Shaping a nanobody to fit a DUF2958 domain protein

How does a binder grip a surface that is oily in one place and charged in the next? Hydrophobic side chains gain from being buried, while polar ones give up water and need a partner in return. The target, a DUF2958 domain-containing protein from Frankiaceae, poses both problems at a site where helices, strands and loops mix aliphatic, aromatic and acidic residues.

Target sequence, possibly one domain of the protein: MAKIPDAARVALEHRLHTRHTARWPGLRTLTVRYRGDFAYLDATFTDEDDDAEPYPLCRLRYTGRSDLWGFAIYLDSNATYEDSFLPTGQPAGTPEQALDCACGLYLADPTAWIQ

Starting nanobody (VHH): QVQLVESGGGLVQAGGSLRLSCAASGNISEYYLVGWYRQTPGSQRELVATIFLNKGSDAGNTNYVDSVKGRFTISGDNAKNTVYLQMSSLKPEDTAVYYCNLFNIVVREGKIDRYWGQGTQVTVSS

In silico complex, binder last:
Amino acid sequence: MAKIPDAARVALEHRLHTRHTARWPGLRTLTVRYRGDFAYLDATFTDEDDDAEPYPLCRLRYTGRSDLWGFAIYLDSNATYEDSFLPTGQPAGTPEQALDCACGLYLADPTAWIQ
Amino acid sequence: QVQLVESGGGLVQAGGSLRLSCAASGNISEYYLVGWYRQTPGSQRELVATIFLNKGSDAGNTNYVDSVKGRFTISGDNAKNTVYLQMSSLKPEDTAVYYCNLFNIVVREGKIDRYWGQGTQVTVSS
């Protein structure tokens, strides 16, 4: 059974799609999958075929607050999610901070790492 | 695979300076992010500074945590595959094991990998 309340899911997805549109047009699609306390963010890139399968970006862990999520980046070499620090130096942050971190790495955009 | 080796640590009096080096070897990507982290016993690692680099330029985008701004400078040297942390005005609270971390980024394949070094001890005496 999902541990993330529906209200938190709605808030998360709204914030992520708003940030996607405003900051990360290099992602063609951004989708969220839920399992337990985790939300998994998957994406496709604008320079891929329309039928490309989404790539994993990161995993967010619900902390009991809709504005604070634990962050894990997907690492291709291990095919695993590993807890990581955000550019703020913290292991958890806002949906926007998490998306910026993951996209900054995957799209090699250094402006995601400017504070 | 990438290997990271930190060096330059040691014992220094408060107010002193040290330069840490993070030498990378192996298959380093066109784009990569290097961070310096530090850790004291019983605590989590904390970020100190990052530099976002590509092989086309030693001028990277830098970021610092508030506690080190104005005292520490991170820089890169692509010719040597090395990133430096110049530490000045050192304080006893800067005492820690310093680790470098590298993300290898392969943009068009949607792939990243992360590597850690083994750490170098910095001790700042009062």
């Amino acid at each position: 059974m999902a541990k993330i309340p529906d209200a938190a899911r709605v808030a998360l997805e709204h914030r992520l799609h708003t940030r996607h549109t405003a900051r990360w047009p290099g992602l063609r699609t951004l989708t969220v999958r839920y399992r337990g306390d985790f939300a998994y963010l998957d994406a496709t890139f604008t320079d891929e075929d329309d039928d490309a399968e989404p790539y994993p970006l990161c995993r967010l862990r619900y902390t009991g607050r809709s504005d604070l999520w634990g962050f894990a980046i997907y690492l291709d070499s291990n095919a695993t999610y590993e807890d990581s620090f955000l550019p703020t130096g913290q292991p958890a942050g806002t949906p926007e901070q998490a998306l910026d971190c993951a996209c900054g790495l995957y799209l090699a955009d250094p402006t995601a790492w400017i504070q | 695979q990438v290997q990271l080796v930190e060096s330059g640590g040691g014992l220094v009096q408060a107010g002193g300076s040290l330069r840490l080096s993070c030498a990378a070897s192996g298959n380093i990507s066109e784009y990569y992010l290097v961070g310096w982290y530090r850790q004291t016993p019983g605590s989590q690692r904390e970020l100190v500074a990052t530099i976002f680099l590509n092989k086309g330029s030693d001028a990277g985008n830098t970021n610092y945590v508030d506690s080190v701004k104005g005292r520490f400078t991170i820089s890169g040297d692509n010719a040597k595959n090395t990133v430096y942390l110049q530490m000045s005005s050192l304080k006893p609270e800067d005492t820690a094991v310093y680790y470098c971390n590298l993300f290898n980024i392969v943009v068009r394949e949607g792939k990243i990998d992360r590597y850690w070094g083994q750490g170098t001890q910095v001790t700042v005496s009062s």

All structures and binding outcomes here are computed, and none has been tested by experiment. Numbering is sequential along each chain and follows no antibody scheme. Each step mutates the baseline, the best design so far, and is compared with it. Mutations are always in the binder.

1. What happens when V107I and I112N are made together in CDR3? The variant is predicted to bind more weakly. Binder I112 rests against target I73, L75, L105 and Y106, with a backbone hydrogen bond to target D76. Asparagine loses that packing, and its backbone pairs with target S77 instead. Position 107 keeps its contact with target A108, so a polar group in a hydrophobic patch is the likelier cause, though the mutations are not separated.

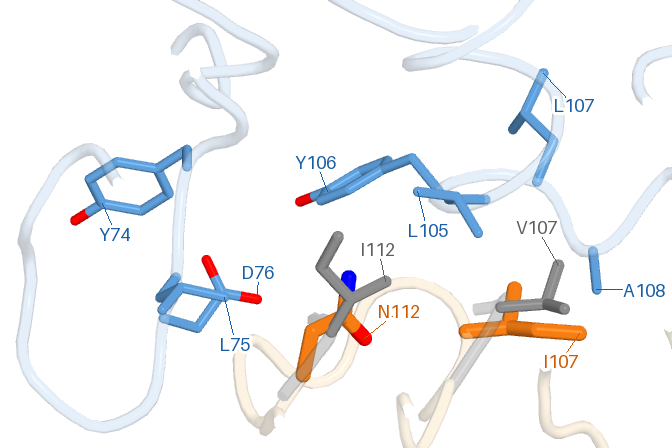
I112N and V107I near target L75, D76, L105, Y106 and A108, with old side chains gray, new ones orange and target residues blue. In every panel, a dashed line is a polar contact in that particular model; the text counts only contacts that most of the models share.

2. How do two aromatic residues, V107Y and D113F, fare in the same loop? Predicted binding is weaker. The tyrosine keeps target A108 and also reaches target L107. Binder D113, however, hydrogen-bonds to both the side chain and the backbone of target S77, which phenylalanine only grazes. Those lost bonds may outweigh any added packing.

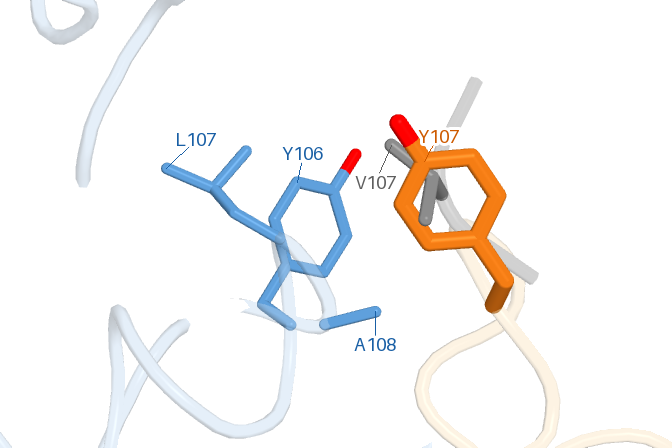
V107Y beside target Y106, L107 and A108.

3. What about D113E alone, which keeps the charge and adds a methylene? This too is predicted to bind more weakly. Glutamate still touches target S77 but forms no hydrogen bond with it, and neighboring binder I112 loses target L75. The position seems to need aspartate's short reach, since the same charge on a longer arm does not substitute.

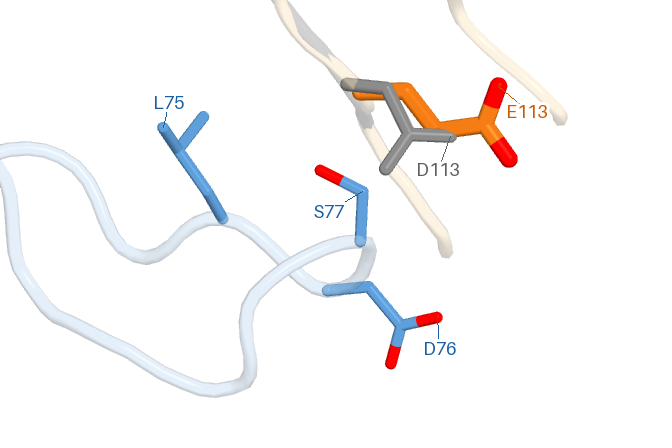
D113E with target L75, D76 and S77.

4. What does the larger ring of F103W do in CDR3? It weakens predicted binding. Binder F103 lies against target L105, and tryptophan extends to target I73 and S84 as well. Meanwhile binder I112 loses target I73, and binder D113 no longer packs against target S77. The bulkier ring plausibly gains its contacts by crowding the rest of the loop.

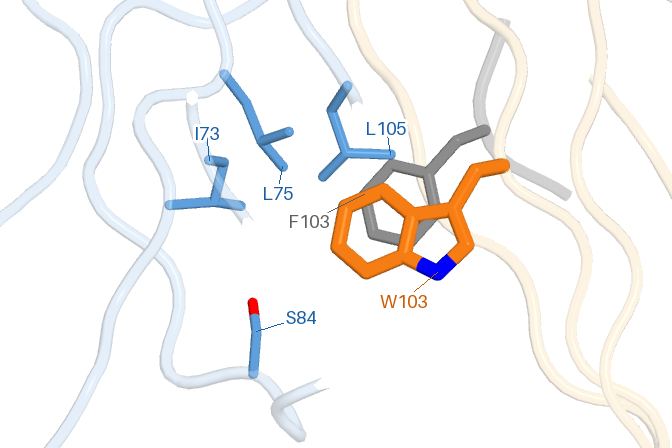
F103W among target I73, L75, S84 and L105.

5. How does the design respond to Y31F in CDR1 together with I112M? It is predicted to bind more weakly. Position 31 touches target A108 with or without its hydroxyl. Methionine at 112 keeps target L105 and Y106 but gives up I73, L75 and the backbone bond to D76, while binder D113 loosens its hold on target S77. Hydrophobicity alone may not suffice at 112, although Y31F could share the blame.

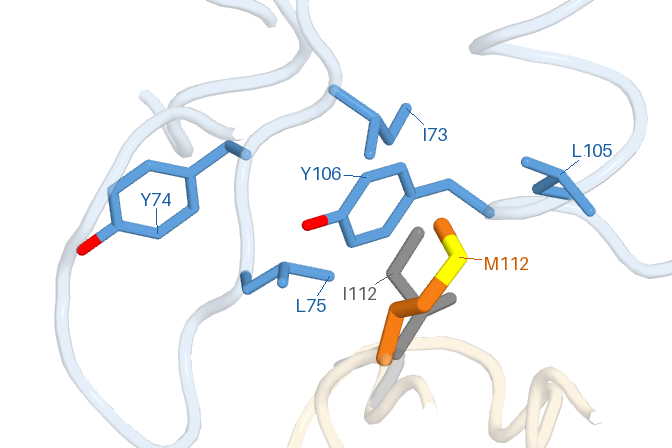
I112M near target I73, L75, L105 and Y106.

6. What if both CDR3 positions become leucine, through V107L and I112L? The variant is predicted to bind more tightly and becomes the baseline. Binder L112 preserves isoleucine's packing on target I73, L75, L105 and Y106, along with the backbone bond to D76. Position 107 shifts from target A108 to target L107. Leucine-against-leucine packing or a subtly better fit at 112 could explain the gain, but neither mutation is tested alone.

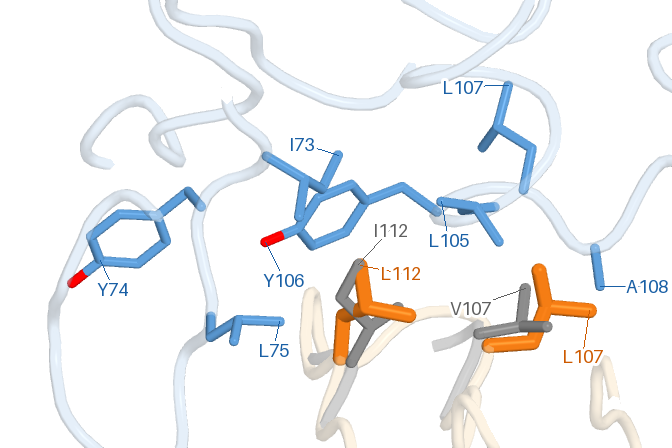
I112L and V107L with target I73, L75, L105, Y106, L107 and A108.

7. What comes of two histidines, F52H in CDR2 and R114H in CDR3? Weaker binding is predicted. Binder F52 spans target A108, D109, P110 and W113, whereas the smaller, more polar ring keeps only P110 and W113. At 114, arginine's salt bridge with target E82 becomes a hydrogen bond, and the bond to target S84 disappears. Either loss could matter.

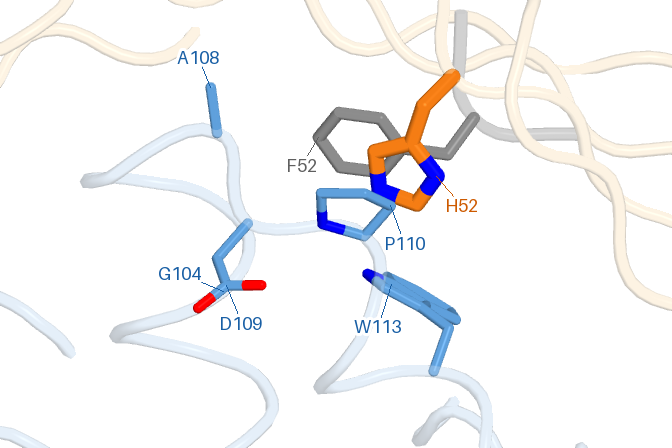
F52H beside target A108, D109, P110 and W113.

8. How do I105P and L107F affect CDR3? The variant is predicted to bind much more weakly, and in a different pose. In the baseline, binder I105 touches target L105 and A108, and binder L107 touches target L107. Now the proline meets target W113, while the phenylalanine lies against target I73, L105 and W113 and pairs its backbone with target F85. Proline restricts the backbone and may reshape the loop, but the phenylalanine could also drive the shift.

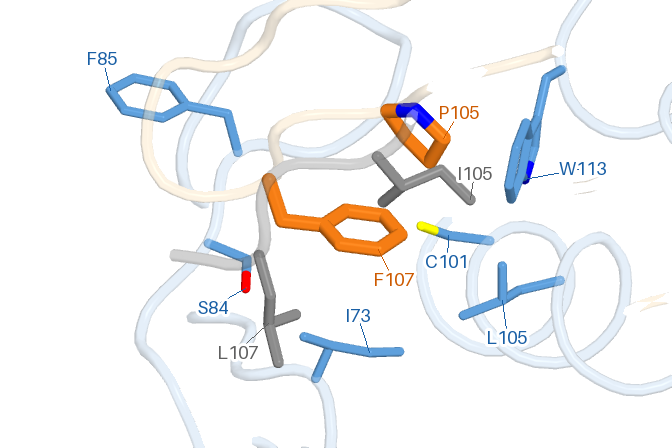
L107F and I105P near target I73, F85, L105 and W113, with the baseline binder laid onto the variant's pose.

9. What follows from F52N combined with L112V? Predicted binding is far weaker, and no reliable arrangement of the complex emerges. The pair removes the ring that covers target P110 and W113 and shortens the side chain lying among target I73, L75, L105 and Y106. Weakening two hydrophobic anchors at once is a reasonable guess, but there are no trustworthy new contacts to check it against.

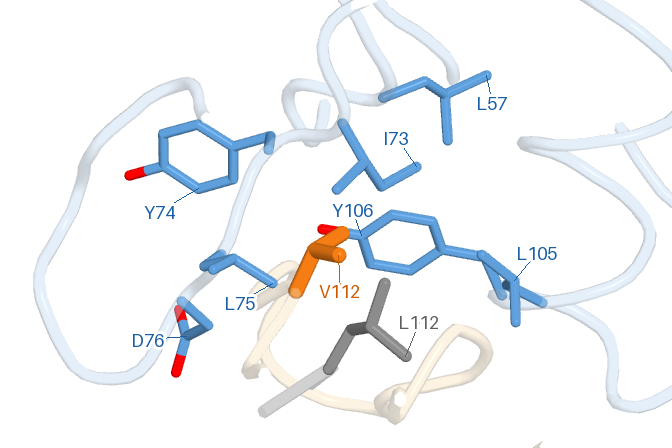
L112V near target I73, L75, L105 and Y106, with the variant laid onto the baseline's pose.

10. What does a positive charge do when L112R is made alone? The design is predicted to bind much more weakly. Arginine forms a salt bridge with target D76 and hydrogen bonds to target Y55 and the backbone of P56. It keeps target Y106 but abandons I73, L75 and L105, and binder R114 also loses target L75. The new polar bonds apparently cannot repay the lost hydrophobic packing.

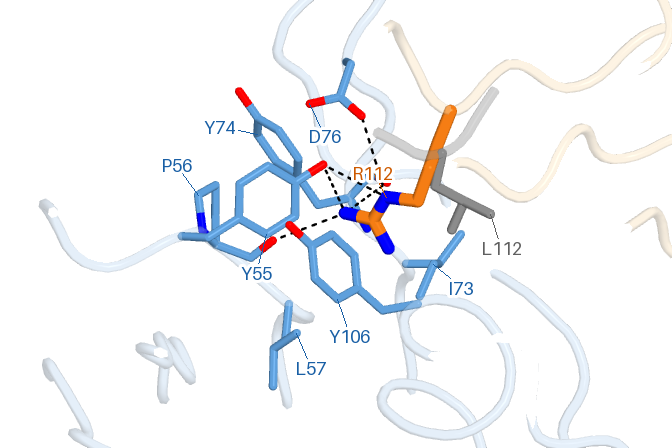
L112R with target Y55, P56, I73, D76 and Y106.

11. What happens when F103R adds an arginine to CDR3 and R108G removes another? Predicted binding falls sharply, and the binder has no dependable placement. In the baseline, binder F103 touches target L105, and binder R108 forms a salt bridge with target D47. A charge facing a hydrophobic surface, a lost ion pair and glycine's flexibility could each contribute.

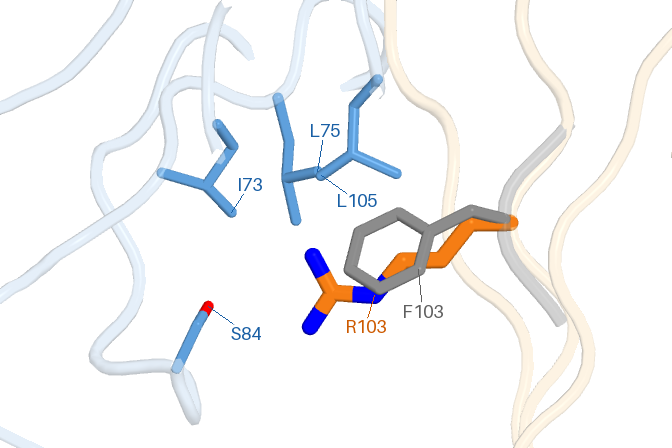
F103R near target I73, L75, S84 and L105, with the variant laid onto the baseline's pose.

12. What about two valines, F52V and L112V? The prediction is for much weaker binding, again with no credible pose. Valine is hydrophobic but may be too short to cover target P110 and W113 from position 52, or to fill leucine's place at 112. Because this step and step 9 share L112V, neither shows what the loss of binder F52 costs by itself.

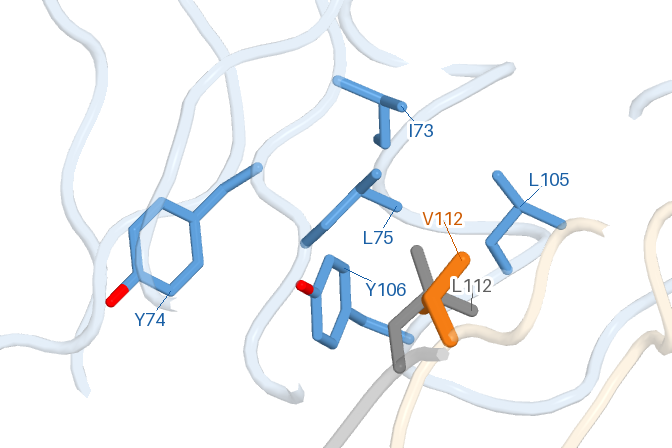
L112V beside target I73, L75, L105 and Y106.

13. What does G110R do in CDR3? The variant is predicted to bind more tightly, and it takes over as the baseline. Glycine only brushes target Y55, D76 and Y106. Arginine lies against target F45 and Y55 and forms salt bridges with target D47 and E48, although binder R108 gives up its own bridge to D47. Aromatic rings beside acids suit a long side chain with a charged tip, and here, unlike at 112, arginine likely has little existing packing to sacrifice.

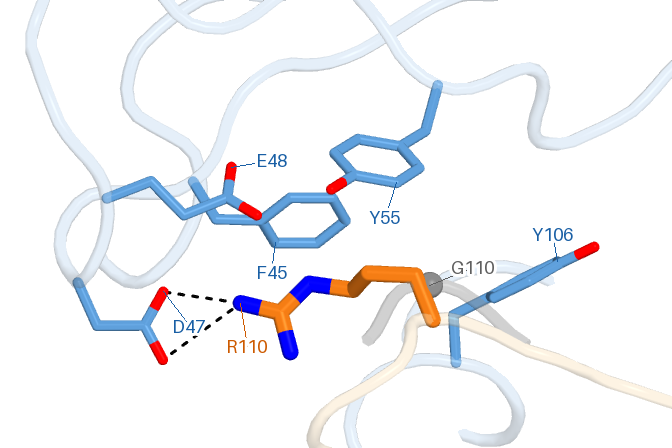
G110R with target F45, D47, E48 and Y55.

14. And next door, what is the effect of K111H? Predicted binding is about the same, so the baseline keeps its lysine. Both side chains touch target D76, and histidine adds a hydrogen bond to it. That bond may do little more than replace bonds to water or offset the loss of lysine's charge.

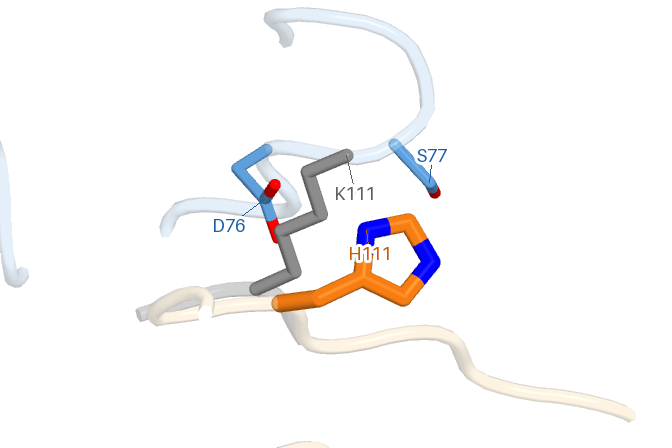
K111H beside target D76 and S77.

15. How does L33Y in CDR1 fare alongside L112T? The pair is predicted to bind far more weakly. Tyrosine retains leucine's contacts with target L105 and W113. Threonine at 112 keeps only target Y106, losing I73, L75, L105 and the backbone bond to D76. A short, polar residue in this hydrophobic patch is the stronger suspect, though L33Y is not cleared.

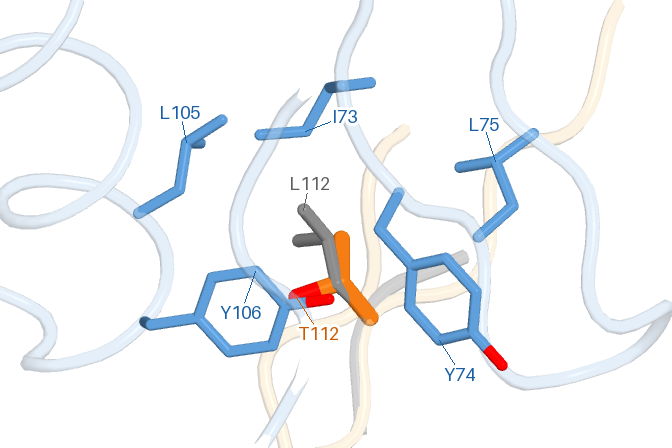
L112T near target I73, L75, L105 and Y106.

16. What do T50N and L53M do in CDR2? The design is predicted to bind more tightly, and both mutations enter the baseline. Binder T50 rests against target W113, which asparagine scarcely reaches, and position 53 has no consistent target contact before or after. Binder N61 also loses a contact with target I114. The contacts do not explain this gain, and neither mutation can be credited alone.

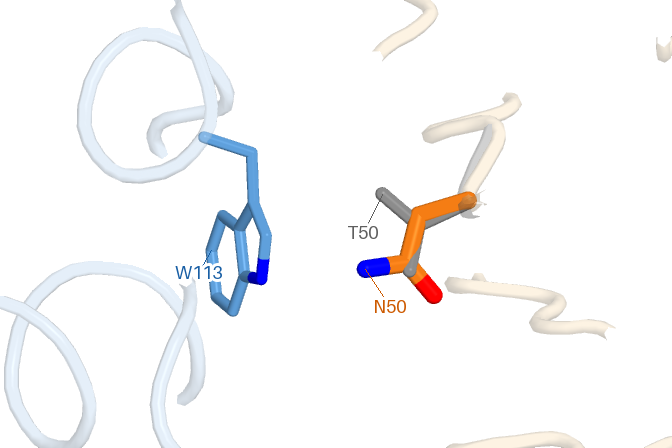
T50N beside target W113.

The best design overall comes from step 16 and carries T50N, L53M, V107L, G110R and I112L. It is predicted to bind much more tightly than the starting nanobody, with a confidently modelled interface.

Final sequence: QVQLVESGGGLVQAGGSLRLSCAASGNISEYYLVGWYRQTPGSQRELVANIFMNKGSDAGNTNYVDSVKGRFTISGDNAKNTVYLQMSSLKPEDTAVYYCNLFNIVLRERKLDRYWGQGTQVTVSS

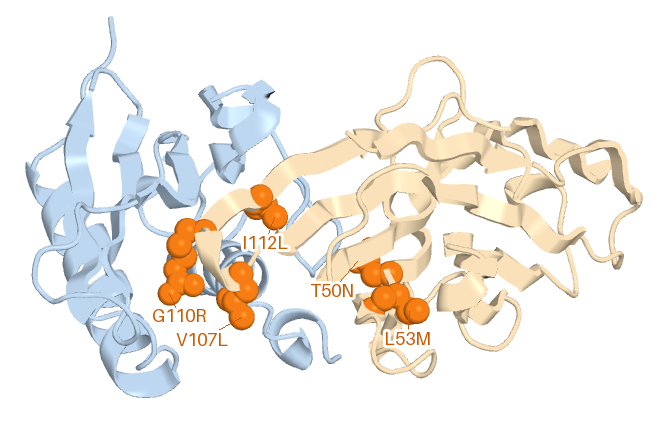
The whole final complex, with the target pale blue, the binder pale orange and side chains that differ from the start as orange spheres.

So what does this target want? The predictions favor a branched hydrophobic side chain at binder 112, leucine or isoleucine, lying among target I73, L75, L105 and Y106 while its backbone pairs with D76. Around it, the favored design covers target L105 with binder L33, F103 and I105, meets target L107 with a leucine at 107, and lays binder F52 across target P110 and W113. Framework residues Y37 and W116 of the binder rest on target F85, though no step tests them.

At the polar edges, the predictions favor arginine at binder 110 for target D47 and E48, aspartate at 113 for target S77 and, less certainly, arginine at 114 for target E82 and S84. Binder 111 accepts lysine or histidine. They disfavor arginine at 112, glutamate at 113 and tryptophan at 103. Paired mutations also argue, with less certainty, against short, polar or unbranched residues at 112, smaller residues at 52 and proline at 105. Above all, the predictions favor adding charged contacts where they leave the hydrophobic center intact.